# Reading a Binding Site: A Guided Study of One Minibinder

The target here is an AMP-binding protein from bacteria, and its binding site poses a mixed chemical problem. Strand residues Ala109 and Ile110 offer a nonpolar surface, but Glu130 places a negative charge close by. A helix presents the polar side chains of Ser100 and Gln103. A loop running from Gln163 to Ile172 mixes greasy side chains with exposed backbone. A good partner must satisfy all of these at once.

The binder is a 67-residue minibinder whose helix 1, connecting loop and helix 2 all face this site. Every structure and every binding effect described below is a computed estimate, and none has been tested in the laboratory.

Target sequence: MRSTTSGRPFRGIEVQIRDFESGDVVPVWERGEIWCRGFNVFEGYYKDPVKTAECFDDEGWFNTGDIGRMDADGRVGYLGRVKDMLKVGGENVAAVEIESYLQTHEAVAIAQVVGIPDERYVEVPAAFVELMPGAEVAEGELISYCKGQIASFKVPRYVRFVQEWPISATKIQKFRLQEQLCTELDLT

Starting binder sequence: GMSREELEEELARLEREANEVIRQIQRVEVQIYPEPSEELMRRLEELEEEMARVWAQMEEVRRRLAQ

Computed backbone of the complex, before any changes:
């Protein structure tokens, strides 16, 4: 979110990190939802005025929809979007963590991670990958690239290659990728 | 004005541009994890503004083609 962009809150902007369930402010270093308050916060999220209004609490705090963590110096680290959080066997997983790791692979240009329903784990990660021009890599190679390098529950269960992304004005539309794979796997 | 074929070509050009901008946005977003820099956030804002401009042009061309 633009108002929290430099690691420390911009002058005149207050930041809280709140627990995902209780909404209580969490201690330093604990991750949670980034909430902000201050001059121009309402104007700063102008893309959807109705949705913007829905994001304010009674005390004027704006829910950015982002996940973050505050350090001892007051710097805010961005850890992904709340709606890009997966629940894998009861564990919270930020999609951006898996995406950033996959994008360290030399063959990977873009990775987008979504959750796919799973009978055992509730959700499992699925990665949609655009390869670098001319690169060829097997799906299993990318899965193996993650094993032993990130926690086992974060390793993608599915990998699919994409050349054209479903987009909106602001982002890649992950729900379309999720729908596509769910249809392929006959999950409804 | 533009012919239908010229509008279709313009839309295709804009779609390719939007796709490139969205890829750059995504690349910046993963670099921000886990800790943003002022430079990366400024870059993200610039890209989001460019995407908004390209998208608005696409919507205008789509509107003309629907007539």
């Amino acid at each position: 979110m633009r108002s929290t962009t430099s690691g420390r809150p911009f002058r005149g902007i207050e930041v809280q990190i709140r627990d995902f369930e209780s909404g209580d402010v969490v201690p330093v270093w604990e991750r949670g939802e980034i909430w902000c308050r201050g001059f121009n916060v309402f104007e700063g999220y102008y893309k959807d005025p109705v949705k913007t209004a829905e994001c304010f609490d009674d005390e004027g705090w704006f829910n950015t929809g982002d996940i973050g963590r505050m350090d001892a110096d007051g710097r805010v680290g961005y850890l992904g979007r709340v709606k890009d959080m997966l629940k894998v066997g009861g564990e919270n997983v930020a999609a951006v963590e898996i995406e950033s790791y996959l994008q360290t692979h030399e063959a990977v240009a873009i990775a987008q991670v979504v959750g796919i329903p799973d009978e055992r784990y509730v959700e499992v990660p699925a990665a949609f990958v655009e390869l670098m021009p001319g690169a060829e890599v097997a799906e299993g190679e990318l899965i193996s690239y993650c094993k032993g390098q990130i926690a086992s529950f974060k390793v993608p269960r599915y990998v699919r290659f994409v050349q054209e992304w479903p987009i909106s004005a602001t982002k890649i539309q992950k729900f379309r990728l999720q729908e596509q794979l769910c249809t392929e796997l006959d999950l409804t | 004005g533009m012919s239908r074929e010229e509008l279709e070509e313009e839309l295709a050009r804009l779609e390719r541009e939007a796709n490139e901008v969205i890829r750059q946005i995504q690349r910046v977003e993963v670099q921000i994890y886990p800790e943003p820099s002022e430079e990366l956030m400024r870059r993200l804002e610039e890209l989001e503004e460019e995407m908004a401009r390209v998208w608005a042009q696409m919507e205008e061309v789509r509107r003309r083609l629907a007539q």

Each step is compared with the baseline, the best design so far. Substitutions predicted to improve on it are carried forward; otherwise the baseline stays as it is.

## 1. E48Y

Q: Glu48 sits on helix 2 of the binder. What happens when a charged side chain there becomes a large aromatic one?

A: E48Y is predicted to weaken binding, so the baseline keeps Glu48. The glutamate has no steady contact with the target, and the modelled position of Tyr48 is too uncertain to interpret. The contacts therefore do not explain the loss.

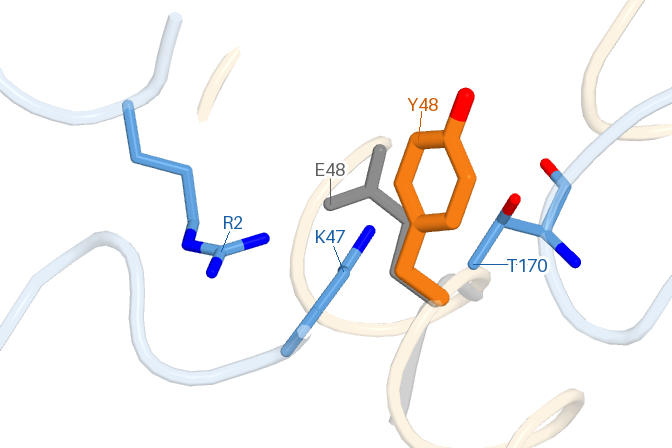
Close-up of E48Y, with the old side chain gray, the new one orange, and target residues Arg2, Lys47 and Thr170 blue. Each close-up shows one of several predicted models, with close polar atoms joined by dashes; the discussion ignores those that don't recur across predictions.

## 2. N19Q

Q: Asn19 lies on helix 1. Does the same amide group on a longer side chain change anything?

A: It does: N19Q is a better predicted binder and becomes part of the baseline. Asn19 only grazes the target's Trp165 and Ile167. Gln19 lies against Glu164 and Trp165, and its side chain hydrogen-bonds to the backbone of Trp165. The likely reason is reach, since glutamine keeps the amide but is longer.

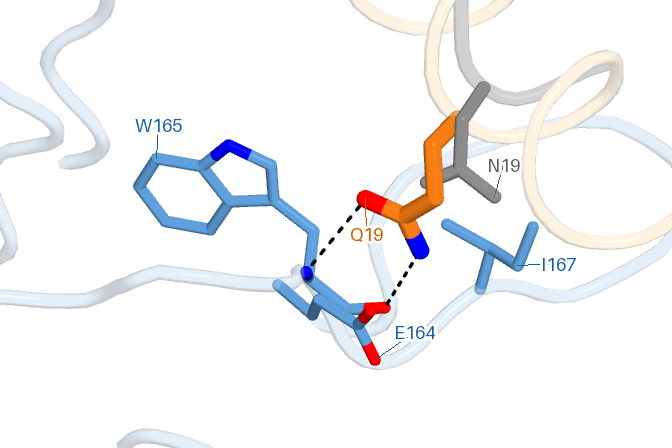
Close-up of N19Q with target residues Glu164, Trp165 and Ile167.

## 3. A18L, R27A and I32K

Q: Three helix 1 substitutions arrive together: A18L adds bulk, R27A removes a long charged side chain, and I32K adds a charge. How does the set fare?

A: The set scores far below the baseline in the predictions and is not kept. Arg27 loses its side-chain hydrogen bond to the backbone of the target's Ala109; Ala27 still touches Ile110, and its own backbone bonds to Gln103. Leu18 makes only slight contact with Ala169, while Lys32 still rests on Tyr78, as Ile32 did. The binder also shifts, and Gln19 loses its hydrogen bond to Trp165. Losing the polar contacts may contribute, but the blame cannot be divided among the three.

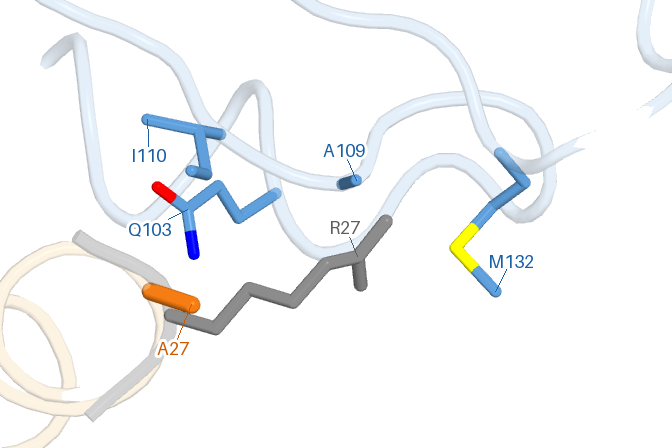
Close-up of the R27A part of this step, with target residues Gln103, Ala109, Ile110 and Met132.

## 4. M51H

Q: Met51 is on helix 2. Can a polar, aromatic histidine take the place of this flexible, nonpolar side chain?

A: M51H is expected to be a weaker binder, and Met51 stays. The methionine rests against the target's Ala169. His51 instead hydrogen-bonds to the backbone of Ser168 and Ala169, and the binder shifts. Those new bonds evidently do not compensate in the model, perhaps because a nonpolar contact is given up for a polar one.

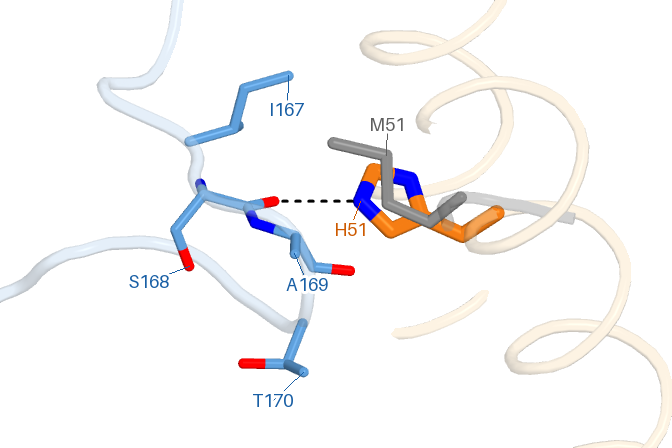
Close-up of M51H with target residues Ile167, Ser168, Ala169 and Thr170.

## 5. R23A

Q: Arg23 sits on helix 1. How much depends on its long, positively charged side chain?

A: A great deal, it seems: R23A is predicted to be very harmful, and the baseline is unchanged. Arg23 forms a salt bridge with the target's Glu130 and also lies against Ile110. Ala23 keeps only the Ile110 contact. New contacts elsewhere, from binder Gln26 to Gln112 and from Met51 to Thr170, do not rescue it. The simplest inference is that Glu130 is left without its opposite charge.

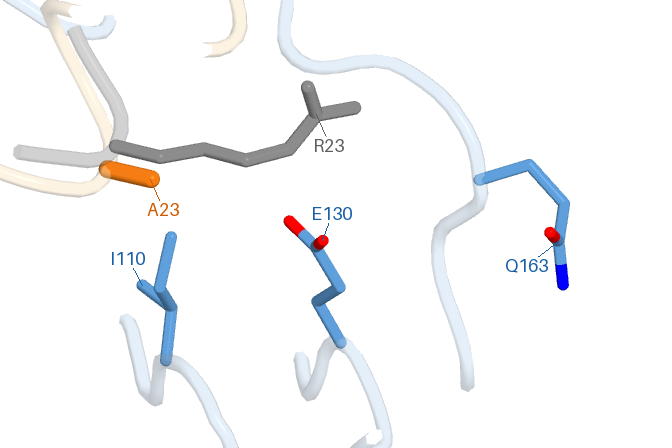
Close-up of R23A with target residues Ile110, Glu130 and Gln163.

## 6. R27Y

Q: Arg27, also on helix 1, is now changed alone, to tyrosine. Is an aromatic ring a fair exchange for the arginine?

A: Not according to the model, where R27Y scores below the baseline and is dropped. Arg27's side chain hydrogen-bonds to the backbone of the target's Ala109. Tyr27 lies against Ala109 and Ile110 instead, and binder Gln26 gains hydrogen bonds to Glu99 and Gln112. Binder Ile32, however, loses its contact with Tyr78. Losing the arginine's hydrogen bond may matter, though the gains make this only a partial explanation.

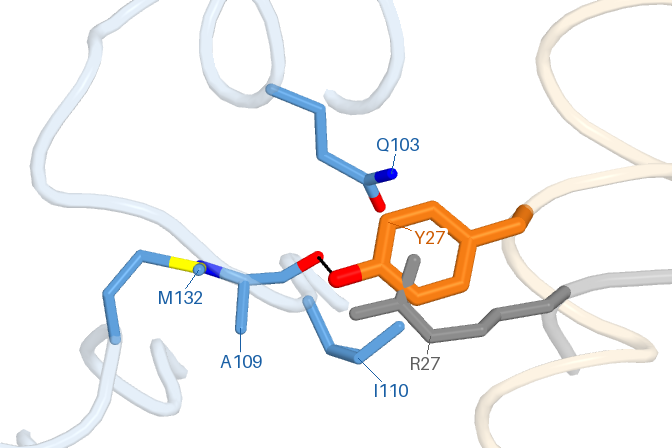
Close-up of R27Y with target residues Gln103, Ala109, Ile110 and Met132.

## 7. I22Y, P36V and L44D

Q: This step spans the binder: I22Y on helix 1, P36V in the loop and L44D on helix 2. What is the combined effect?

A: Together they are predicted to weaken binding severely, and none is carried forward. Tyr22 still meets the target's Ile167 and Ile172 and adds Trp165, but loses Lys171. Val36 has only faint contact around Tyr78, where Pro36 sat firmly. Asp44 loses Leu44's contact with Arg2. Binder Gln19 and Gln26 also give up contacts. Weaker nonpolar packing is a plausible factor, but no single substitution can be held responsible.

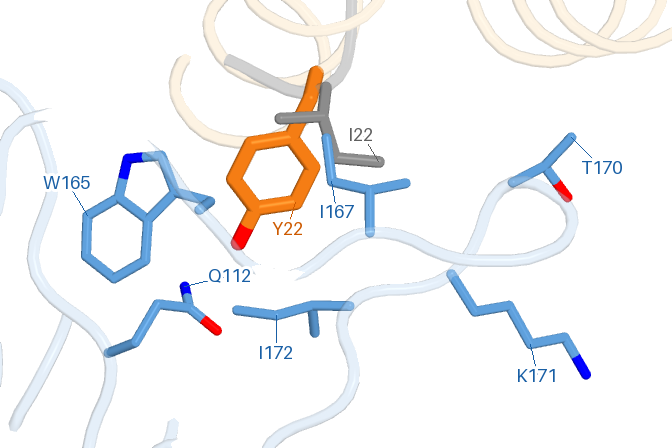
Close-up of the I22Y part of this step, with target residues Gln112, Trp165, Ile167, Thr170, Lys171 and Ile172.

## 8. S37Q

Q: Ser37 is in the loop between the helices. Does a longer polar side chain find something to hold?

A: S37Q is predicted to be harmless, leaving binding about the same, and the baseline keeps Ser37. The serine only brushes the target's Ser6, and Gln37 has no steady contact at all. With so little at stake on either side, a neutral result is unsurprising.

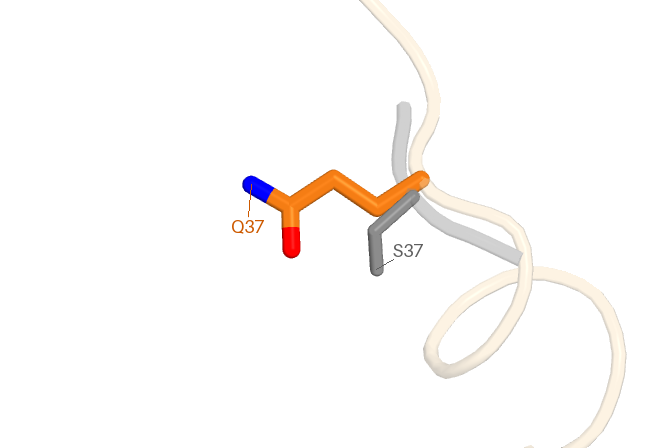
Close-up of S37Q; no target residue is close enough to be drawn.

## 9. R27W

Q: Helix 1 position 27 comes up again, this time with tryptophan, the largest aromatic side chain. Does the extra size help?

A: R27W is a poorer predicted binder, so Arg27 remains. Trp27 makes only loose contact with the target's Gln103, Ala109 and Ile110, and the arginine's hydrogen bond to the backbone of Ala109 is gone. Binder Gln26 gains a hydrogen bond to Gln112, without enough benefit. As with tyrosine, an aromatic ring apparently cannot replace what the arginine provides.

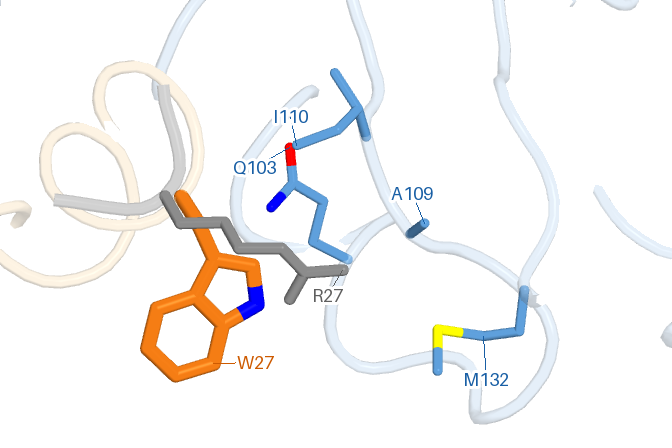
Close-up of R27W with target residues Gln103, Ala109, Ile110 and Met132.

## 10. P34R

Q: Pro34 is at the end of helix 1. What follows when this compact, nonpolar residue becomes a long, charged arginine?

A: P34R is predicted to strengthen binding and joins the baseline. Pro34 contributes a hydrogen bond between its backbone and that of the target's Tyr78. Arg34 gives that up, and its side chain hydrogen-bonds to Ser100, both side chain and backbone. Binder Tyr33 also comes against Ser100, although Val30 loses Gln103. The gain probably reflects a long polar side chain meeting a polar residue.

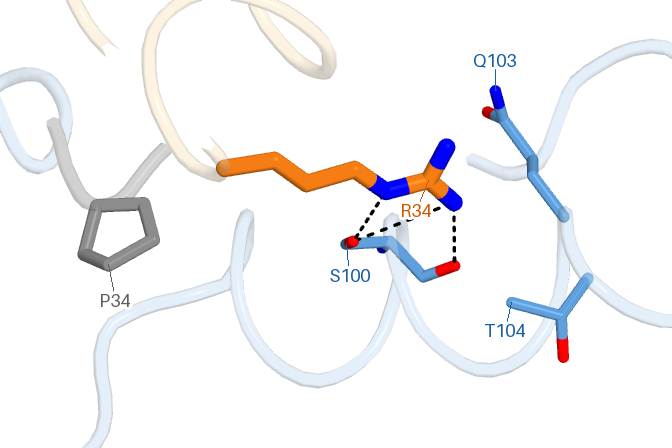
Close-up of P34R with target residues Ser100, Gln103 and Thr104.

## 11. Q26A, V30I and M41Y

Q: Q26A and V30I fall on helix 1, and M41Y on helix 2. One shortens a polar side chain, one slightly enlarges a nonpolar one, and one introduces an aromatic ring. What is the net result?

A: The trio is expected to be a stronger binder, and all three substitutions enter the baseline. Ala26 loses the hydrogen bonds to the target's Gln103 and the backbone of Ala111 but still touches Ile110. Ile30 extends Val30's contact with Ser100 to Glu99 and Gln103. Tyr41 meets Ser6 and Gly77, where Met41 had no steady contact. The binder shifts as well. Added packing may outweigh the lost hydrogen bonds, but the separate contributions are unknown.

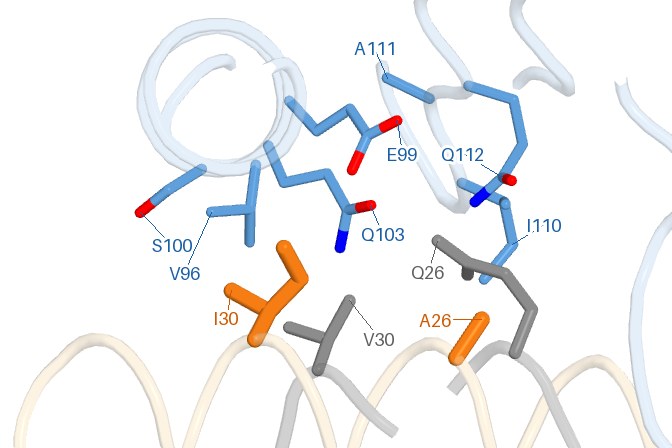
Close-up of Q26A and V30I with target residues Val96, Glu99, Ser100, Gln103, Ile110, Ala111 and Gln112.

## 12. E49A

Q: Glu49 is on helix 2. Does removing its charge and most of its side chain matter?

A: Predicted binding is essentially unchanged, and Glu49 stays. Neither the glutamate nor the alanine has a steady contact with the target, which fits the neutral result.

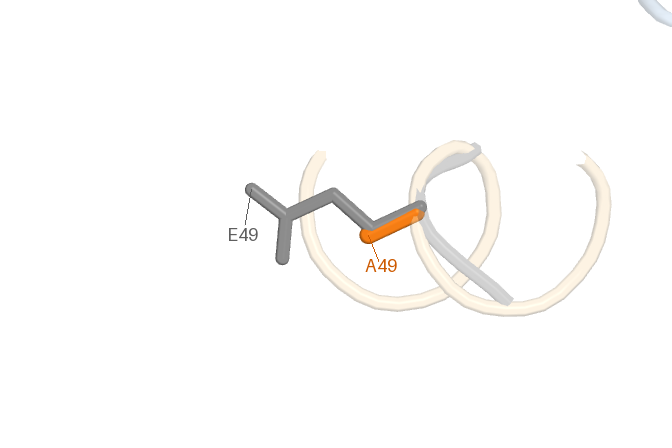
Close-up of E49A; no target residue is close enough to be drawn.

## 13. E15Q, Q31E and W55Y

Q: E15Q and Q31E alter charge on helix 1, while W55Y exchanges one aromatic residue for another on helix 2. Where does this set land?

A: It lands level with the baseline in the predictions, so nothing is carried forward. Positions 15 and 31 have no steady target contact before or after. Tyr55 stays against the target's Ser168 and Ala169 but loses Trp55's contact with Ile167. Keeping an aromatic ring at this spot may be what limits the effect.

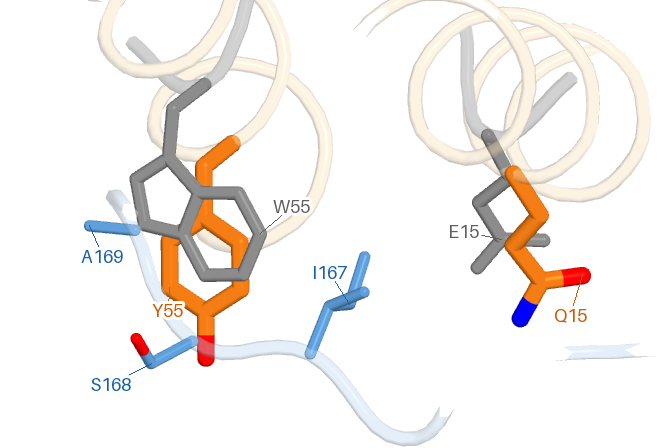
Close-up of W55Y and E15Q with target residues Ile167, Ser168 and Ala169.

## 14. W55Y

Q: What does the helix 2 substitution W55Y do by itself?

A: Alone, it is again predicted to be harmless but no improvement, and Trp55 is retained. Tyr55 meets the same target residues as the tryptophan: Ile167, Ser168 and Ala169. The binder shifts, and its Ile22 gains contact with Trp165. The two aromatic side chains appear interchangeable here.

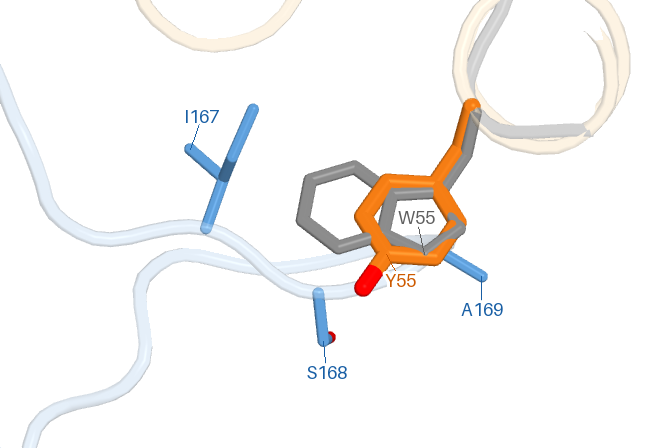
Close-up of W55Y with target residues Ile167, Ser168 and Ala169.

## 15. V54T, W55Y and R64Q

Q: W55Y now comes with two helix 2 companions, V54T and R64Q, which alter polarity and charge. Do they tip the balance?

A: The model sees no real difference from the baseline, which stands. Positions 54 and 64 lack steady target contact with either residue. Tyr55 again covers Ile167, Ser168 and Ala169, and Ile22 again reaches Trp165. This matches a tolerant aromatic position beside residues that do not touch the target.

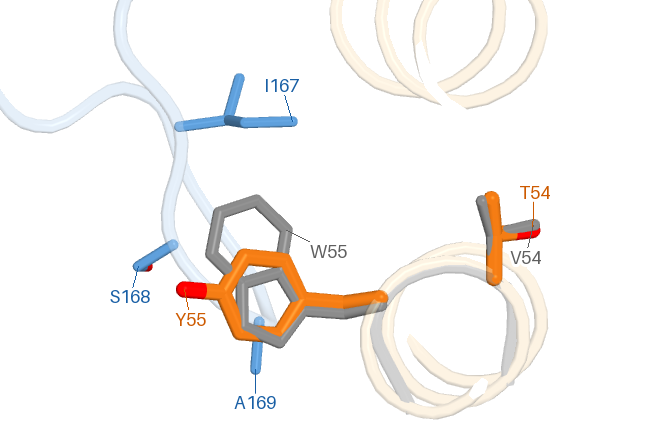
Close-up of W55Y and V54T with target residues Ile167, Ser168 and Ala169.

## The best design

The best design carries N19Q, Q26A, V30I, P34R and M41Y, and is predicted to bind far more strongly than the starting binder.

Final binder sequence: GMSREELEEELARLEREAQEVIRQIARVEIQIYREPSEELYRRLEELEEEMARVWAQMEEVRRRLAQ

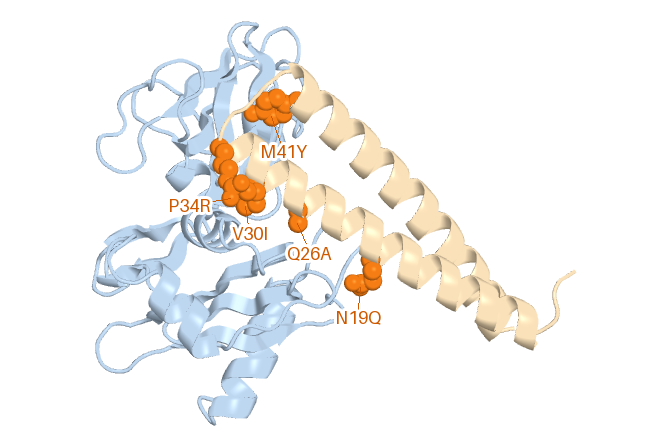
The whole final complex, with the target pale blue, the binder pale orange, and the side chains that differ from the start shown as orange spheres.

## What this target wants from a binder

The predictions most clearly favor a positive charge opposite the target's Glu130. Arg23 fills that role, and cutting it back to alanine is among the most damaging changes modelled. Arginine is also preferred at position 27, beside Ala109 and Ile110: tyrosine and tryptophan both score lower, and alanine was tried only within a losing group. Its hydrogen bond to Ala109 is absent from the final model, so that bond may not be the whole story.

Along the 163–172 loop, the predictions favor glutamine over asparagine at position 19, methionine over histidine at 51, and an aromatic residue at 55, where tryptophan and tyrosine perform alike. Ile22 suits the nonpolar part of this loop, though its replacement was tested only alongside other changes.

Near Ser100, a long polar arginine at position 34 is preferred to proline. Ala26, Ile30 and Tyr41 are favored as a group, with their individual value unresolved.

What to avoid is losing the charge at 23, putting bulky aromatics at 27, or assuming that a new hydrogen bond always repays a lost contact. Positions without steady contact are often tolerant, as 49 shows, but E48Y warns that this is not guaranteed.